Tuning a nanobody against holo-[acyl-carrier-protein] synthase

The starting design is a nanobody that rests its CDR loops against a largely helical patch of holo-[acyl-carrier-protein] synthase from the PVC group. All structures and binding effects described here are computed, not measured.

Target: MKRAPEAACVLGTGIDLVENDRMKETLAEWAGRFRNRVFLEDEQRYCESKAEPWRHYAGRFAVKEAVSKAFGTGVGEHIGWLDIEVLRDPDTGAPEVRLSEKGRKLAASRGVHRVLASLSHTRHYAVAHALLVGESSGREQ

Starting design: QLQLVESGGGLVQAGGSMRLSCAASRNIRSYDLGWHRQAPGKQRELVAKIEGGVPSYADSVKGRFTISRDNTKNTVYLQMNSLKVEDTAVYYCAAYDISEIETYWGQGTQVTVSS

Folding the sequences together gives this model.
């Protein structure tokens, strides 16, 4: 017996906007532990390779916040900044999200199979959007 | 909005001690905290900060100044010992909200060290 294709469902959405100048100020004033508290080593290496690192840090921060909002928790006890890794698709440059074990457990508990993200920049802002995608609970017989 | 109000500044002789206080309008447990200063004709500079609960200091004040906080009183302190004339400045309290990417500043308190 063949199963009908299951429909994808949006289980959550989140958006975040980060001012590039605020990120620049943060990296100058609070640099001691900020980078390591928010960003994984590979994320820092990527951002520091750019002419204007603060814009790329702002983008990754926005993605992390958008993902945490999509779960409905915000960054905190249930999912932290280091639980949300922002990767770059080598072919397209688009953001890709990888969750830690803790993040994957949260996603599983909510029926989330995929976390999608999009990121855009202006001179002044980084904006990110996140979608949590899972399968419909309905089944066809 | 978080509001910060400094107090405790004034005139003190070189070699003396002074304690600055910074009262916050709400709970400061989750903030990184700091003190900066600006001498006449100079740029504002970091003096001391607490990041993730760990204090650190500018080289010019190490061993003489101590930053601390009292979360029950929502207050940040700067204990300044062995004061030197070059410590004369307006001292500003700062608090950083990592989730909002926002630094809040106080209005400043004058510290004058006389020889």
């Amino acid at each position: 017996m063949k199963r009908a294709p299951e429909a994808a469902c949006v289980l959550g959405t989140g958006i975040d906007l980060v001012e590039n100048d605020r990120m620049k100020e943060t990296l100058a004033e609070w640099a001691g532990r900020f980078r390591n508290r928010v960003f994984l080593e590979d994320e820092q290496r990527y951002c520091e390779s750019k002419a204007e690192p603060w814009r790329h840090y702002a983008g990754r921060f926005a993605v992390k916040e958008a993902v945490s909002k999509a779960f409905g928790t915000g960054v905190g006890e249930h999912i932290g900044w280091l639980d949300i890794e922002v990767l770059r698709d080598p072919d397209t440059g688009a953001p890709e999200v990888r969750l830690s074990e803790k993040g994957r457990k949260l996603a599983a508990s909510r029926g989330v199979h995929r976390v999608l993200a999009s990121l855009s920049h202006t001179r002044h802002y980084a904006v990110a959007h996140a979608l949590l995608v899972g399968e419909s609970s309905g089944r066809e017989q | 909005q978080l509001q910060l109000v400094e107090s405790g500044g004034g005139l003190v002789q070189a070699g003396g001690s002074m304690r600055l206080s910074c009262a916050a309008s709400r709970n400061i447990r989750s903030y990184d905290l700091g003190w900066h200063r600006q001498a006449p004709g100079k740029q504002r500079e970091l003096v001391a900060k607490i990041e993730g609960g760990v204090p650190s200091y500018a080289d010019s004040v190490k061993g003489r100044f101590t930053i601390s906080r009292d979360n029950t009183k929502n207050t940040v302190y700067l204990q300044m010992n062995s004061l030197k004339v070059e410590d004369t400045a307006v001292y500003y309290c700062a608090a950083y909200d990592i989730s909002e990417i926002e630094t809040y500043w106080g209005q400043g308190t004058q510290v004058t060290v006389s020889s």

Numbering is sequential along each chain. The binder's CDR3 gathers Y96, I98 and I101 around target F34. Binder D32, E51, A94 and Y96 lie against target W30, to which binder T103 hydrogen-bonds. Salt bridges join binder D32 to target R37 and binder E102 to target R22.

Each variant mutates the best binder so far, called the reference, and is compared with it.

What happens with Y to F at position 96 and E to R at 102?

Prediction: The variant ranks higher and becomes the reference. F96 keeps the ring's packing but loses the hydrogen bond to target T26, and R102 replaces a salt bridge with a like charge near target R22. New hydrogen bonds, from binder K49 to target E29 and binder E100 to target R22, may compensate. Neither mutation can be credited alone.

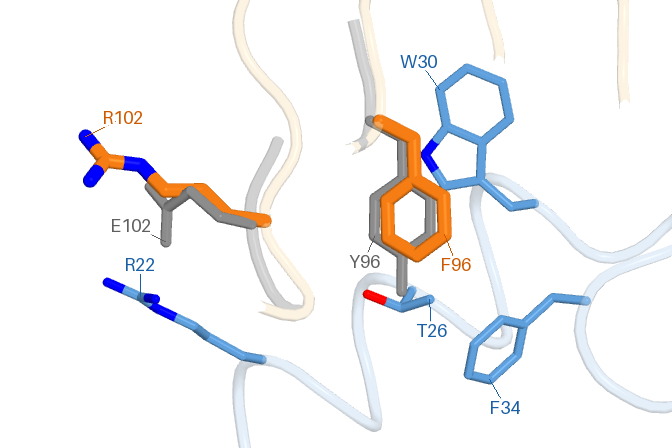
Positions 96 (Y to F) and 102 (E to R), old side chains gray and new orange, with target R22, T26, W30 and F34 in blue. Each close-up shows one of several predicted models, with close polar atoms joined by dashes; the text counts only contacts that most of the models share.

What does I to L at position 101 do?

Prediction: The rank is about the same, and the reference stays. Leucine keeps isoleucine's contacts and adds target T26, without evident benefit.

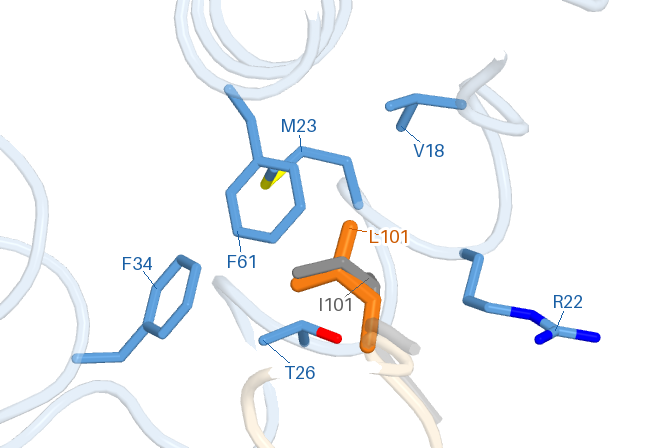
I to L at 101, among target R22, M23, T26, F34 and F61.

How about I to V at position 98?

Prediction: It ranks lower. Valine still meets target F34 and W81 but no longer reaches V38, suggesting that isoleucine's extra carbon fills useful space.

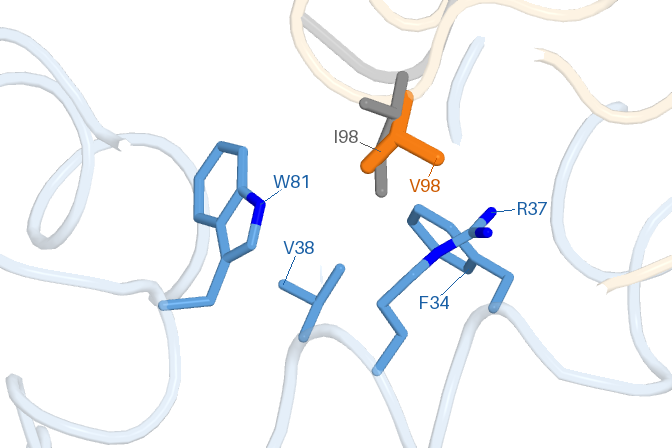
I to V at 98, beside target F34, V38 and W81.

What follows from D to T at position 32, E to P at 51 and T to A at 103?

Prediction: The variant ranks far lower, with no reliable pose. All three original residues touch target W30, so disturbing its surroundings is a plausible cause.

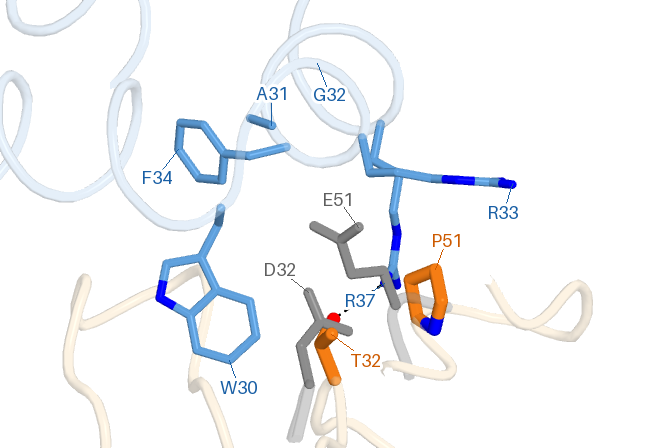
Positions 32 (D to T) and 51 (E to P), with target W30, R33 and R37.

What about L to I at position 33, F to M at 96 and T to F at 103?

Prediction: Predicted affinity is far lower. M96 loses target T26, while F103 gains packing but cannot hydrogen-bond to target W30. Binder H36 and K49 also lose their hydrogen bonds to target E29, which may add to the cost.

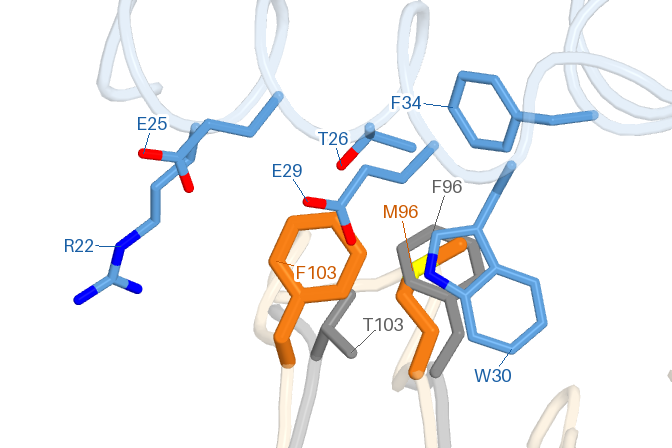
Positions 96 (F to M) and 103 (T to F), with target T26, E29 and W30.

How do F to V at position 96 and I to G at 98 fare?

Prediction: They rank far lower, and the binder cannot be placed with confidence. Shrinking both side chains probably strips too much hydrophobic cover from target F34.

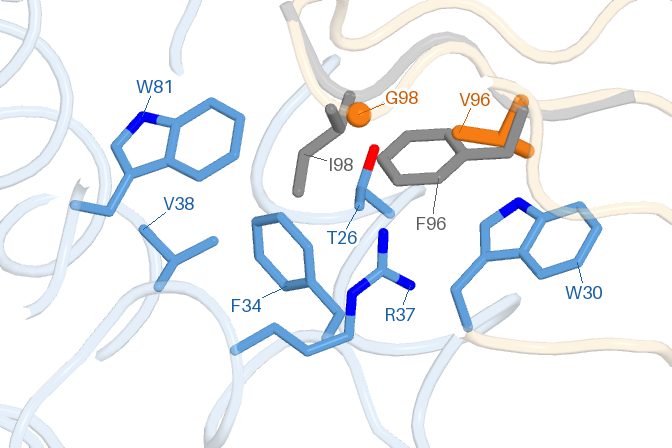
Positions 96 (F to V) and 98 (I to G), laid onto the reference pose near target W30, F34 and W81.

And A to M at position 94 with I to V at 98?

Prediction: This pair ranks far lower, leaving the pose uncertain. Valine is already unfavorable alone, and methionine may crowd target W30 where alanine fits.

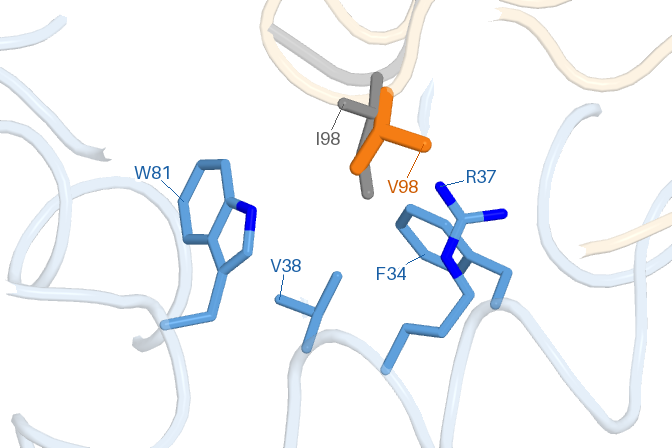
I to V at 98, with target F34, R37, V38 and W81.

What comes of D to S at position 32?

Prediction: Predicted affinity is far lower. Serine still touches target W30 but cannot form the salt bridge to R37, which suggests that the negative charge matters.

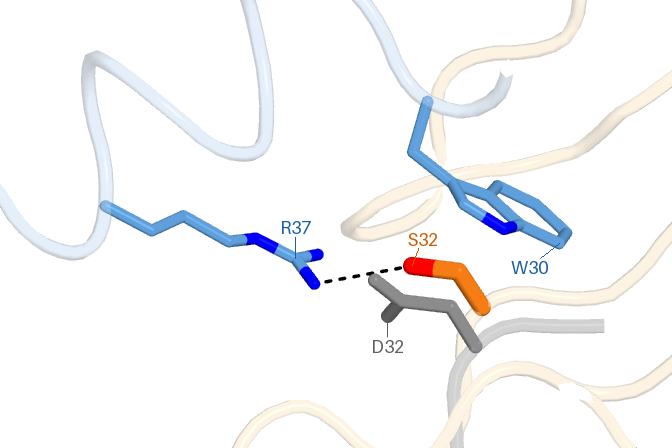
D to S at 32, beside target W30 and R37.

What happens with S to D at position 30, D to S at 97 and I to L at 101?

Prediction: The combination ranks higher and is the new reference. L101 again adds target T26, while binder positions 30 and 97 make no lasting contact before or after. Since leucine alone is neutral, the other mutations probably contribute, though the contacts do not show how.

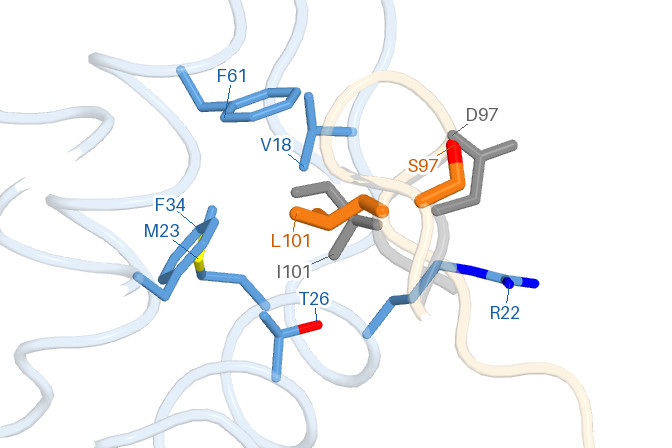
Positions 97 (D to S) and 101 (I to L), with target M23, T26, F34 and F61.

How does F to M at position 96 fare alone?

Prediction: Predicted affinity is essentially unchanged, and F96 stays. Methionine loses target F34 but keeps T26 and W30, so an aromatic ring seems optional here.

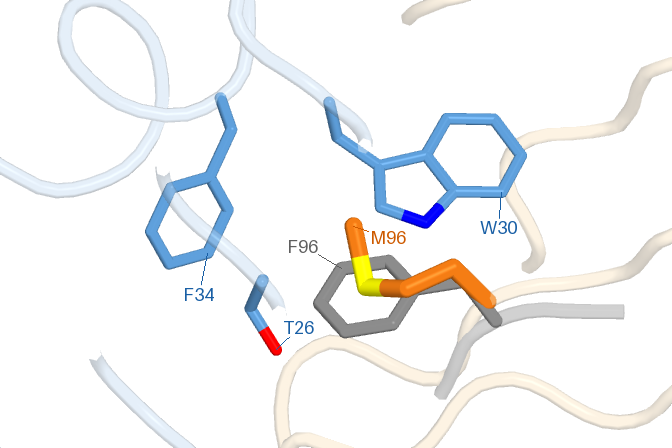
F to M at 96, beside target T26, W30 and F34.

What about G to R at position 34 and A to L at 94?

Prediction: The variant ranks far lower. Binder R34 forms a salt bridge with target E29, but binder H36 and K49 lose their hydrogen bonds to that residue, and L94 finds no stable contact. The added bulk may displace better interactions.

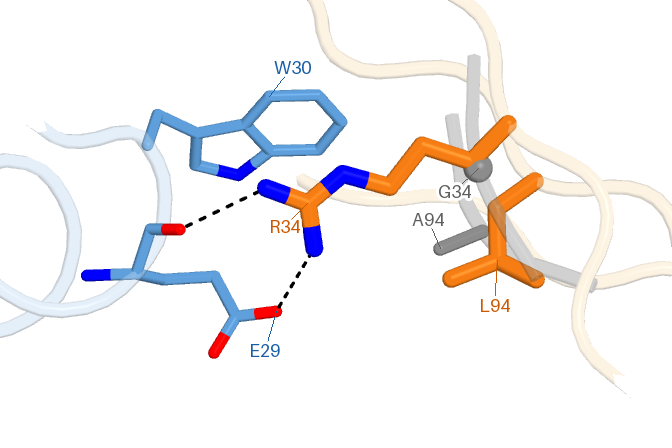
Positions 34 (G to R) and 94 (A to L), with target E29 and W30.

What follows from L to Y at position 33, G to L at 34 and E to M at 51?

Prediction: Predicted affinity is far lower. Binder L34 settles against target W30 while binder D32 leaves it, and the hydrogen bonds to target E29 vanish again. Crowding at position 34 is a possible cause, though it is not isolated.

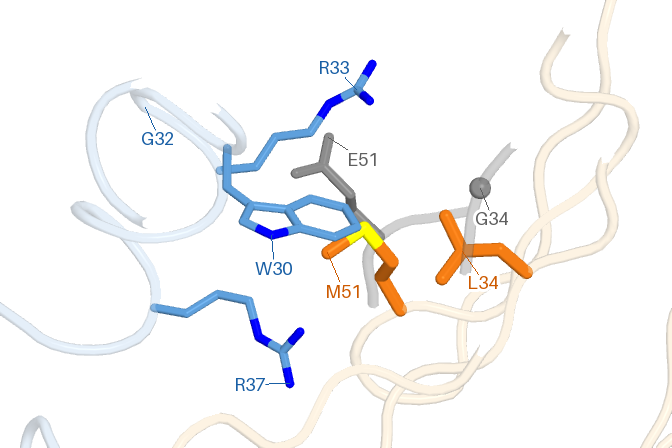
Positions 34 (G to L) and 51 (E to M), with target W30 and R33.

What does E to D at position 51 do?

Prediction: It ranks lower. Aspartate gains a salt bridge to target R37 and a hydrogen bond to target R33's backbone, but leaves W30, while binder K49 loses its bond to target E29. Glutamate's reach appears to outweigh the new polar contacts.

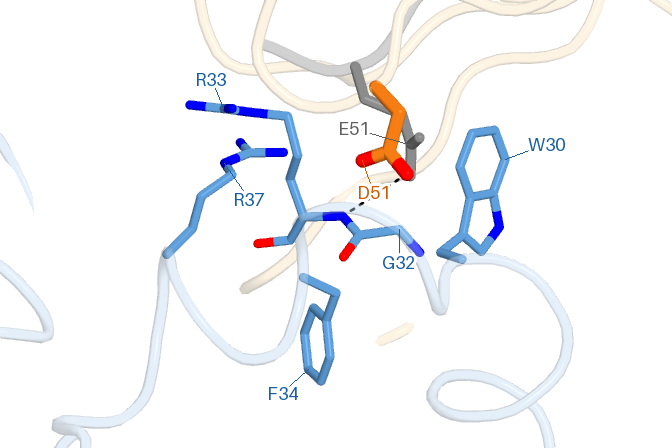
E to D at 51, near target W30, R33 and R37.

How about L to V at position 101?

Prediction: Predicted affinity is lower. Valine keeps the other contacts but loses target F34, probably because it is too short.

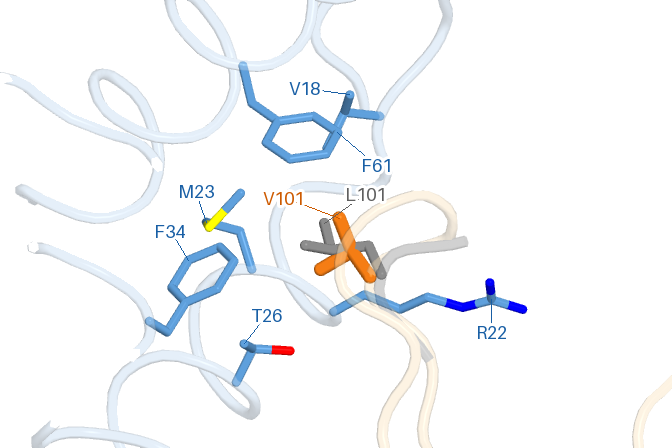
L to V at 101, among target M23, T26, F34 and F61.

What comes of E to P at position 100?

Prediction: The variant ranks higher and becomes the reference. Glutamate only grazes target R22, and proline makes no persistent contact. However, binder I98 now reaches target F61, binder S99 hydrogen-bonds to target E65, and binder D32 shifts its salt bridge from target R37 to R33. Proline may stiffen CDR3 in a better-fitting shape.

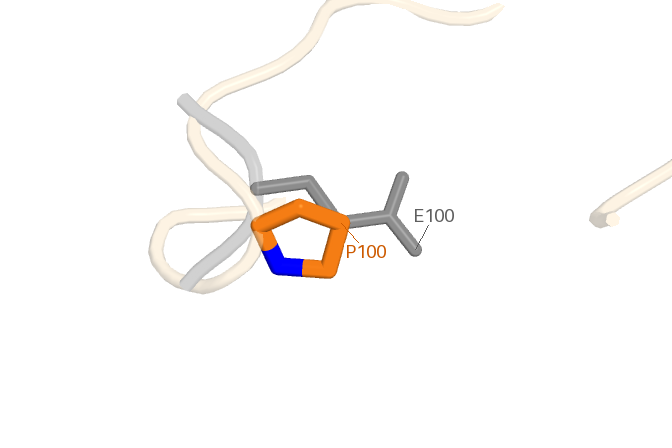
E to P at 100, with no target residue close enough to draw.

This last reference is the best design overall and ranks far higher than the start, with a confidently predicted interface. It carries the new residues D30, F96, S97, P100, L101 and R102.

Final design: QLQLVESGGGLVQAGGSMRLSCAASRNIRDYDLGWHRQAPGKQRELVAKIEGGVPSYADSVKGRFTISRDNTKNTVYLQMNSLKVEDTAVYYCAAFSISPLRTYWGQGTQVTVSS

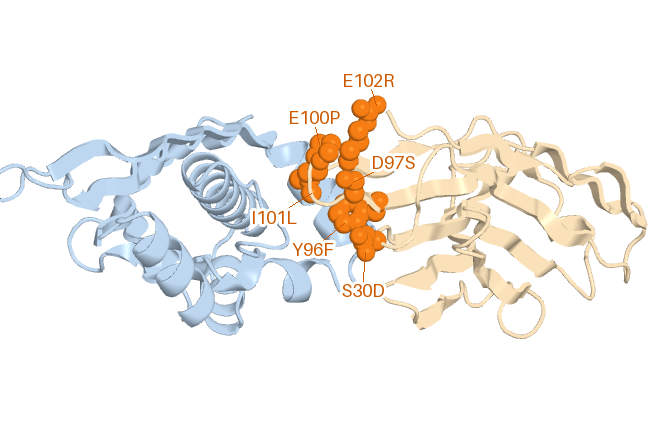
The final complex, target pale blue and binder pale orange, with side chains that differ from the start as orange spheres.

What does this target want from a binder?

The predictions favor hydrophobic CDR3 side chains around target F34 and its neighbors: phenylalanine or methionine at 96, isoleucine at 98, and leucine or isoleucine at 101, supported by proline at 100. Around target W30, they favor aspartate at binder position 32, paired with a target arginine, and glutamate at 51. Hydrogen bonds complete the modelled interface, linking binder H36 and K49 to target E29, binder S99 to target E65, and binder T103 to target W30.

They disfavor shortening the side chains at 51, 98 or 101 and removing the charge at 32. Adding bulk at 34 or 94 and replacing T103 also look risky, although those mutations appear only in combinations.